Nanobody design against a YbjN domain-containing protein

A glutamate sat among leucine, valine and alanine side chains on the strands of the target, a YbjN domain-containing protein from Maricaulaceae, putting a negative charge in an otherwise oily patch. All structures and binding effects described here came from computation, and none was measured.

Target sequence: MRFIDRSAIAVFVACMMFAPASHAQEGVIERIDAQALRALVTGLGHEITTETVSEAGQPVVAASNGQVNYVVAGTVCEDGQCQGMLSELVFTDTPVTLEVVNQVNQNYAAIKIVAMDDDHVVFSRYDVINGGTTLGALSTSVVTLLEVSSVIVRGNEE

Starting nanobody, numbered sequentially rather than by an antibody scheme: QVQLQESGGGLVQTGGSLRLSCKASGRTSSLYDMAWSRQAPGKQREFVASINWKGTAIYYSGSVKGRFTVSRDNAKETVYLQMNDLKPEDSAVYYCAASRFPPRFPQDENYKYWGRGTQVTVSS

Predicted complex (target, then binder):
């Protein structure tokens, strides 16, 4: 038989050559665009309610999980490719004092809270993407924002 | 604290143009972020365009981008909506809205003050 052991060597080399590509397939991204923001929202099983864009081309996707409305938006963008993501939701008719705002920001590292007007409270979370992340990590970020804000708002009502 | 009055609505043919104005009166009105929304009969109100107090952050809905332009003149305490290439689908009551220090991204629930509206009718 003139077949060579290249089949065994080729299998080794093929495995070695695929291993780095297989790690890369886990979806490490350094930019996010409108399509990825839509995919993040729909991947959570949430409904896209509207899409807007800034004059500078920053994509904004408004969504609902059936209980609350929120936004995911690209930041620091060039040609629709963005280096960051800002997630945000607003509770209306929810007056809070600056003392409460400060206490919440001291107690919860994963989100930022701001009192706006007399009766709006804004919860936000920012994700830096240009250092590498995944859509799965960004989805977890959004879920974290939604869950933590709900806990805070319900606890404040008591 | 701020009062909003829209003007400039009317009847126009398809392909025509209109310019809406919103006068914002009250103390520190130049510090308000402003928006336009519209409501057609039997439909929910929908966001059209917004402009922050500095005039540096401007947003449009996809249905009007490229046809409508929002601008402001703080010396006149007025926000404008220039509507070009009008279509029958643009027929609605147009509302001006304002909020001080609103969230970065415009959603109708983020605006506290609303005008009474001005009718825009686009005939075929």
């Amino acid at each position: 038989m003139r077949f060579i052991d290249r089949s065994a060597i080729a299998v080794f080399v093929a495995c070695m050559m695929f291993a780095p590509a297989s790690h890369a397939q886990e979806g490490v991204i350094e930019r996010i665009d409108a399509q990825a923001l839509r995919a993040l929202v729909t991947g959570l099983g949430h409904e896209i309610t509207t899409e807007t864009v800034s004059e500078a081309g920053q994509p904004v996707v408004a969504a609902s999980n059936g209980q609350v409305n929120y936004v995911v938006a690209g930041t620091v963008c060039e040609d629709g490719q963005c280096q960051g993501m800002l997630s945000e939701l607003v509770f209306t008719d929810t007056p809070v004092t600056l003392e409460v705002v400060n206490q919440v920001n001291q107690n919860y590292a994963a989100i930022k809270i701001v009192a706006m007007d007399d009766d709006h409270v804004v919860f936000s979370r920012y994700d830096v993407i240009n250092g590498g992340t995944t859509l799965g990590a960004l989805s977890t970020s959004v879920v974290t924002l939604l869950e933590v804000s709900s806990v805070i708002v319900r606890g404040n009502e008591e | 604290q701020v009062q909003l009055q829209e003007s400039g609505g009317g009847l126009v043919q398809t392909g025509g143009s209109l310019r809406l104005s919103c006068k914002a009166s009250g103390r520190t009105s130049s510090l308000y972020d402003m928006a336009w929304s519209r409501q057609a009969p039997g439909k929910q109100r929908e966001f059209v365009a917004s402009i922050n107090w500095k005039g540096t952050a401007i947003y449009y809905s996809g249905s009007v981008k490229g046809r409508f332009t929002v601008s402001r003149d703080n010396a006149k305490e007025t926000v404008y909506l220039q509507m070009n290439d009008l279509k029958p689908e643009d027929s609605a009551v147009y509302y001006c809205a304002a909020s001080r220090f609103p969230p970065r991204f415009p959603q109708d629930e983020n605006y506290k003050y609303w005008g009474r509206g001005t009718q825009v009718t686009v005939s075929s």

At the start, binder F105 in CDR3 lay against that glutamate, E88, and target V60, V71, A73 and L86. Binder I58 and Y60 made backbone hydrogen bonds with target E55 and V53. Each step mutated the template, meaning the best design so far, and was compared with it.

Step 1 was R100→F + N110→Q, both in CDR3. Binder R100 had grazed target D117, and N110 had rested on target V90. Predicted affinity decreased sharply, and the variant could not be placed reliably on the target. The cost could not be assigned to either mutation alone.

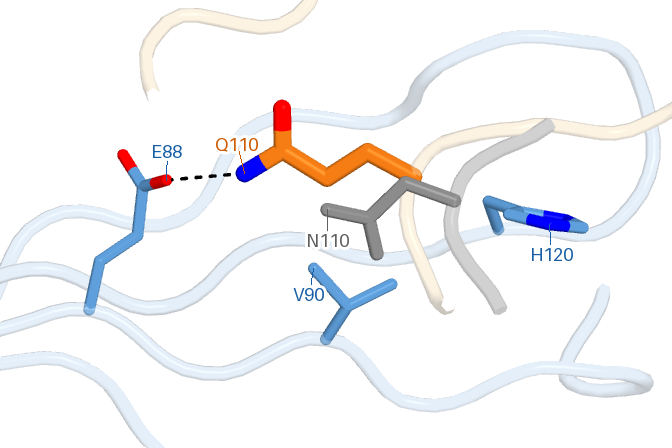
N110→Q is shown with target E88, V90 and H120, the old side chain in gray, the new one in orange and target residues in blue. Dashes in these pictures mark polar contacts in a single prediction; the text counts only contacts that most of the models share.

Step 2 tried R100→P alone, replacing the arginine at the edge of target D117. The variant scored far below the template and had no dependable binding pose. Proline removes the positive charge and restricts the backbone, and either effect may have unsettled CDR3.

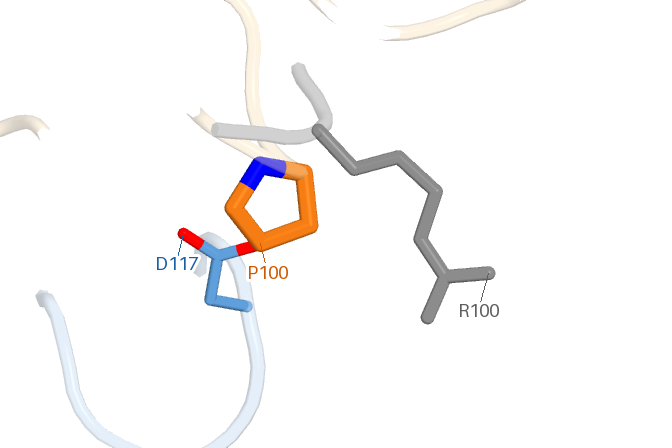
R100→P is shown near target D117, with the variant laid onto the earlier design's pose.

Step 3 made Y59→Q in CDR2, where the tyrosine had lain against target S54 and V60. A large decrease in predicted affinity followed, with no trustworthy model of the complex. Flexible, polar glutamine probably could not replace a broad ring between the two binder residues that paired with the target's backbone.

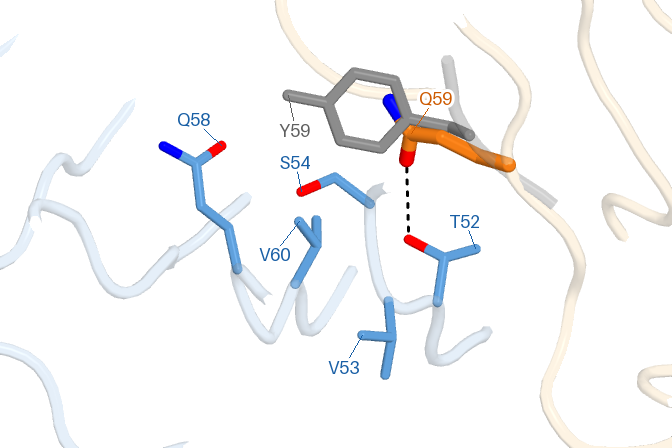
Y59→Q is shown with target T52, V53, S54, Q58 and V60.

Step 4, N110→V, changed the CDR3 asparagine that touched target V90. Predicted affinity was essentially unchanged, so the template stayed. Valine kept the V90 contact, and binder K112 gained a salt bridge to target D119 without net benefit. The amide at position 110 appeared dispensable.

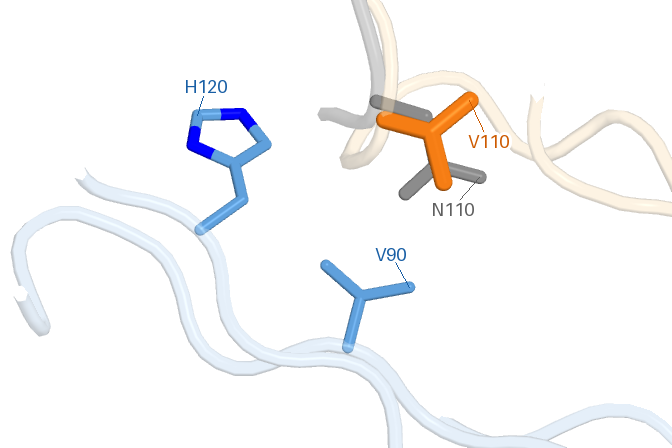
N110→V is shown beside target V90 and H120.

Step 5 combined S99→M + R100→F + E109→N in CDR3. S99 had hydrogen-bonded to target D117, R100 had brushed the same residue, and E109 had lightly touched target N69, T92 and H120. The combination scored far below the template, and its placement was uncertain. Added bulk near D117 or the removal of two charges could have been responsible.

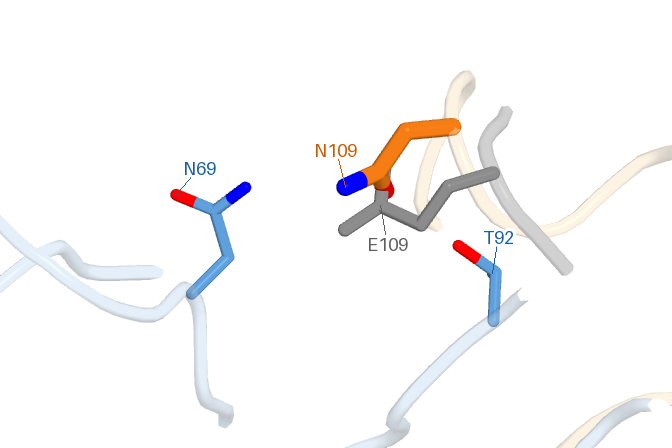
E109→N is shown with target N69 and T92.

Step 6 was S99→K + P102→F + E109→Q. It altered the serine bonded to target D117, a CDR3 proline skimming target M116, and the glutamate near target N69. Predicted affinity decreased steeply, and no convincing complex emerged. Lysine near an aspartate and phenylalanine near a methionine looked complementary, but the loop may not have accommodated the three changes together.

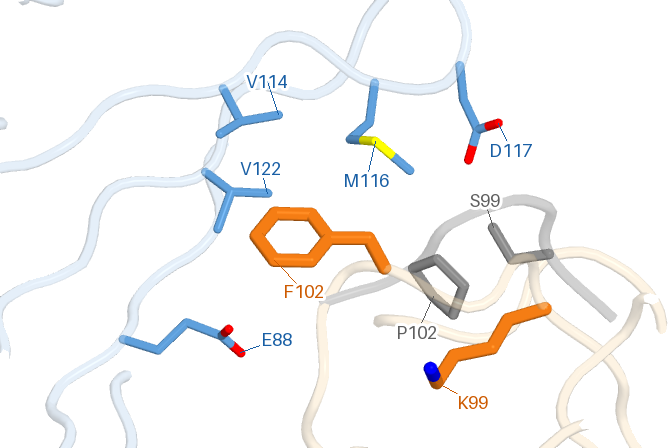
P102→F and S99→K are shown with target E88, V114, M116, D117 and V122.

Step 7 introduced Q107→G in CDR3, where glutamine had leaned on target V71. It scored far below the template, leaving the new contacts unresolved. Glycine offers no side chain for packing and loosens the backbone, so this position probably needed some bulk, either to cover the target or to hold the loop's shape.

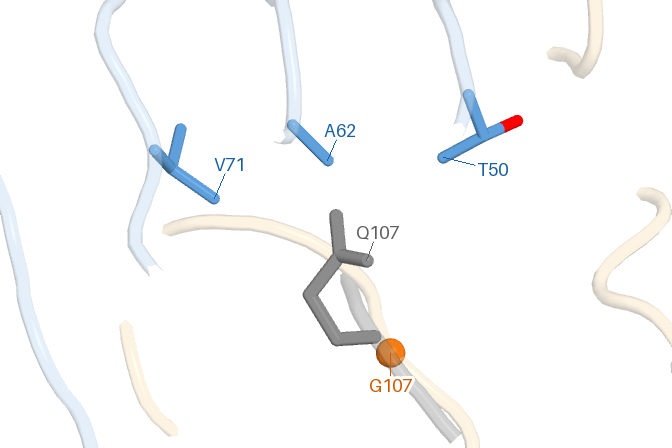
Q107→G is shown with target T50, A62 and V71.

Step 8 made I58→V + F105→V + E109→S. In CDR2, I58 had packed against target E55 and bonded to its backbone. In CDR3, F105 had covered the hydrophobic patch beside target E88, while E109 sat at the rim. Predicted affinity decreased greatly, with no reliable pose. Valine could hardly span the surface that the phenyl ring had covered, although the other mutations may also have contributed.

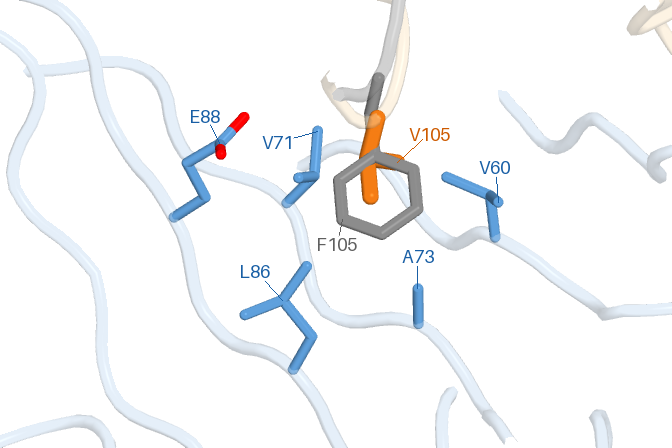
F105→V is shown with target V60, V71, A73, L86 and E88.

Step 9 tested E109→L by itself, at the glutamate that only grazed target N69, T92 and H120. The variant scored far below the template and could not be positioned with confidence. Such light contacts did not explain so large an effect, though the polar rim may have favored an acidic side chain. Losing E109 could therefore also have mattered in steps 5, 6 and 8.

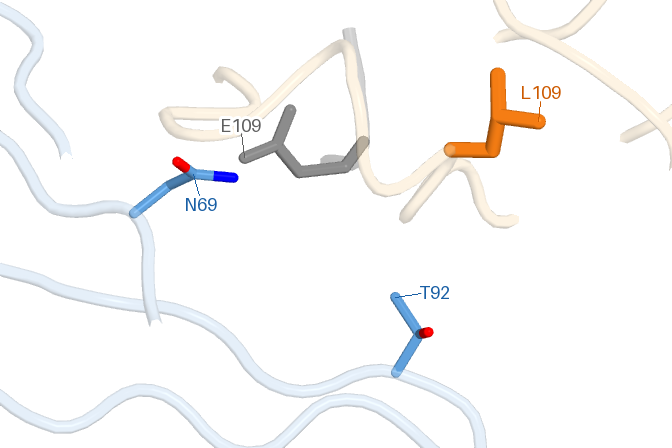
E109→L is shown beside target N69 and T92.

Step 10 joined W53→R + P102→N + Q107→L. Binder W53 in CDR2 had no lasting target contact, P102 had skimmed target M116, and Q107 had rested on target V71. Predicted affinity increased, and this variant became the template. R53 stayed free of the target, while N102 and L107 kept their predecessors' contacts. Elsewhere, binder F101 settled against target H120, S99 lost its bond to target D117, and P103 left target V90 and V122. Leucine plausibly suited the nonpolar V71, and removing a proline may have let the loop resettle, but no mutation was tested separately.

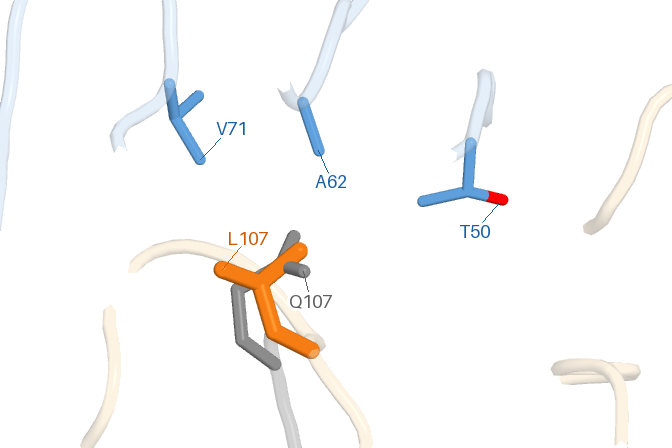
Q107→L is shown with target T50, A62 and V71.

Step 11 placed Y32→K in CDR1, at a tyrosine with no persistent target contact. It scored about level with the template and was not kept. Lysine made no stable contact either, consistent with a position outside the interface.

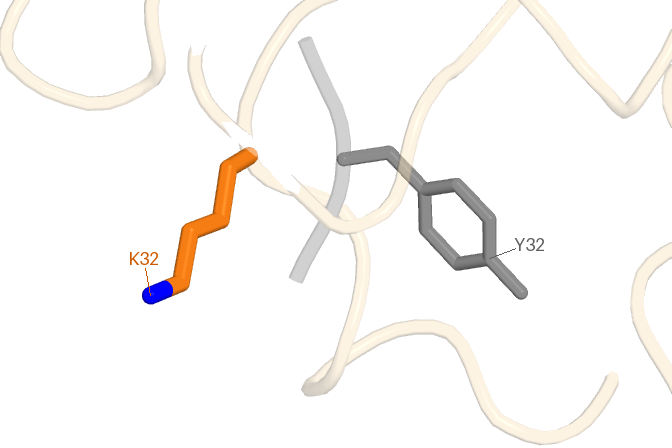
Y32→K is shown with no target residue close enough to draw.

Step 12, R100→K, exchanged the CDR3 arginine bordering target D117 for another basic residue. It scored above the template and was carried forward. Lysine touched D117 just as lightly, so the contacts did not explain the gain. Together with the proline and phenylalanine variants, it suggested a preference for a flexible, positive side chain here.

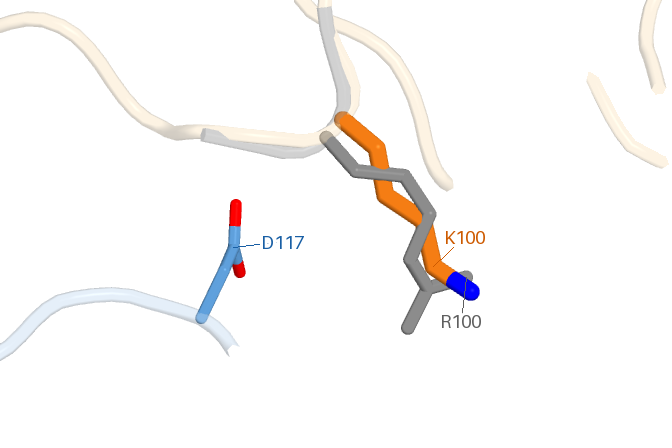
R100→K is shown near target D117.

Step 13 paired Y59→F + P106→F. In this template, the CDR2 tyrosine lay against target V53, S54 and V60, and the CDR3 proline just reached target T52. Predicted affinity decreased markedly, and the binding pose became uncertain. The tyrosine hydroxyl may have mattered, or the proline may have shaped the turn presenting binder F105; the pair did not separate these possibilities.

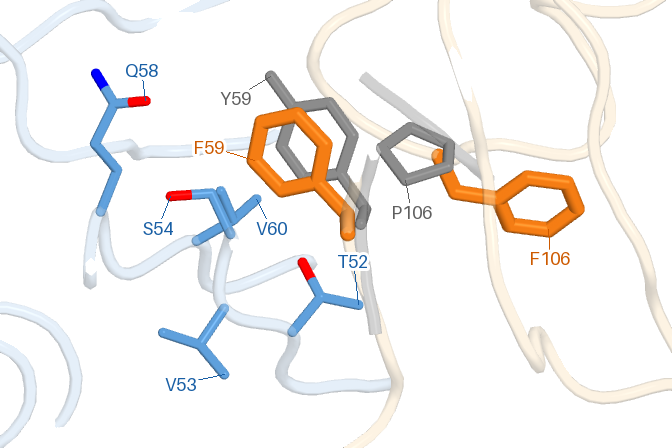
Y59→F + P106→F is shown with target T52, V53, S54, Q58 and V60.

Step 14 was R104→K in CDR3. The arginine had packed against target L86 and formed a salt bridge with target E88, while lying near the like charge of target K112. The variant scored below the template. Lysine retained the L86 contact but not the salt bridge, and binder F101 lost a backbone hydrogen bond to target D117. Arginine's longer reach and broad charged group probably served E88 in a way that charge alone could not.

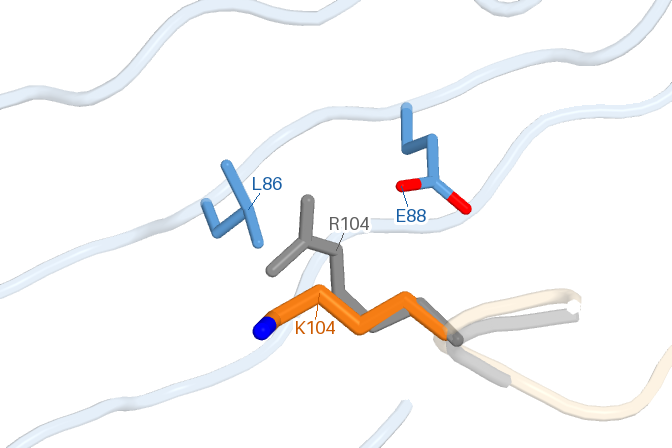
R104→K is shown with target L86 and E88.

Step 15 made A57→S + S99→T, in CDR2 and CDR3 respectively, where neither residue held a steady target contact in the template. Predicted affinity increased, and both mutations were kept. The new residues did not engage the target either. An effect on loop shape was possible, but the contacts offered no explanation.

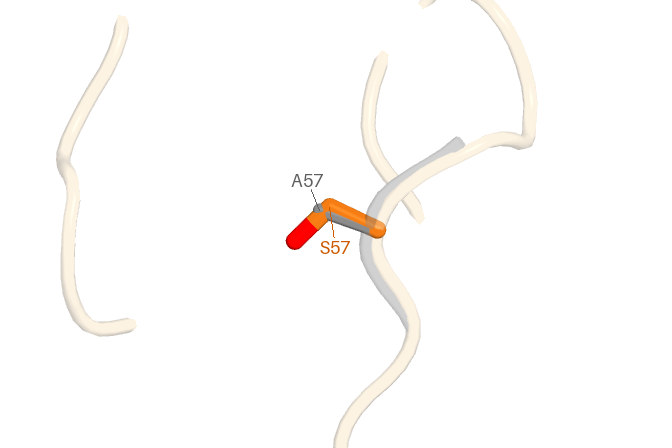
A57→S is shown with no target residue within drawing range.

Step 16 applied Y111→F to a CDR3 tyrosine that had no regular contact with the target. The result scored above the template and replaced it. F111 also stayed off the target, while binder K65 gained contact with target E55 and L107 lost contact with target V71. Removing the hydroxyl presumably acted indirectly, perhaps through packing at the base of the loop.

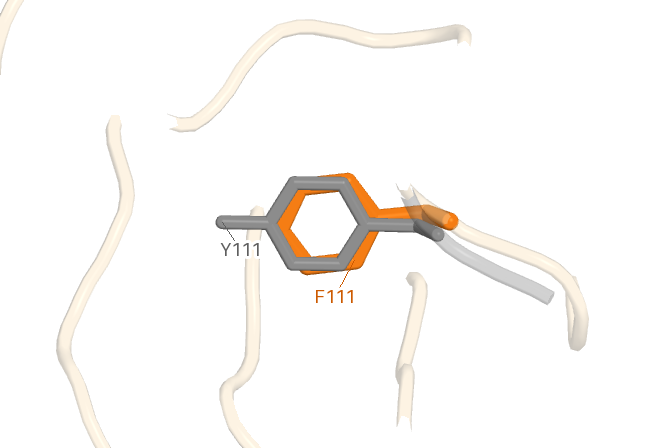
Y111→F is shown without target residues, none being near enough.

The best design was that of step 16, which scored far above the start and had a confidently predicted interface. It carried W53→R + A57→S + S99→T + R100→K + P102→N + Q107→L + Y111→F.

Final sequence: QVQLQESGGGLVQTGGSLRLSCKASGRTSSLYDMAWSRQAPGKQREFVASINRKGTSIYYSGSVKGRFTVSRDNAKETVYLQMNDLKPEDSAVYYCAATKFNPRFPLDENFKYWGRGTQVTVSS

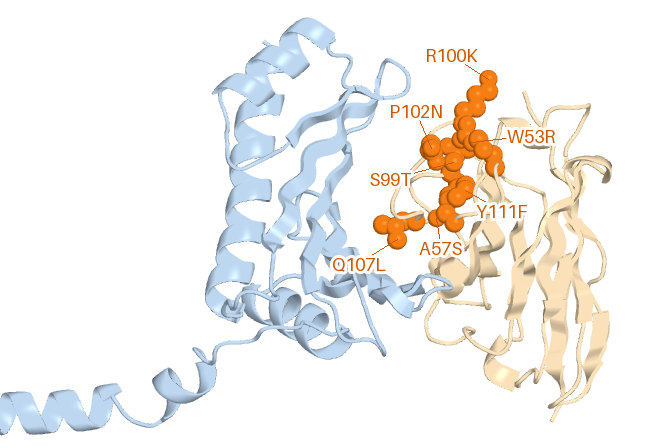
The whole final complex is shown with the target in pale blue, the binder in pale orange and side chains differing from the start as orange spheres.

The predictions favored a binder that held two neighboring regions. Along target T52 to E55, binder I58 and Y60 supplied backbone hydrogen bonds, supported by packing from Y59 and framework residues F47 and K65. Across the strands, CDR3 supplied two aromatic rings: F105 over target V60, V71, A73, L86 and E88, and F101 against target V90, M116, D117, H120 and V122. The case for these rings rested mainly on their contacts, since neither was mutated alone.

Around them, the predictions favored arginine at binder position 104 to pair with target E88, glutamate at 109, which ended up hydrogen-bonded to target N69, and tyrosine at 59. They also favored lysine at 100 and a substantial side chain at 107, where leucine finished against target A62. They argued against proline at 100, glycine at 107, glutamine at 59, lysine at 104 and leucine at 109, and against assuming that a CDR3 residue with little target contact was free to change.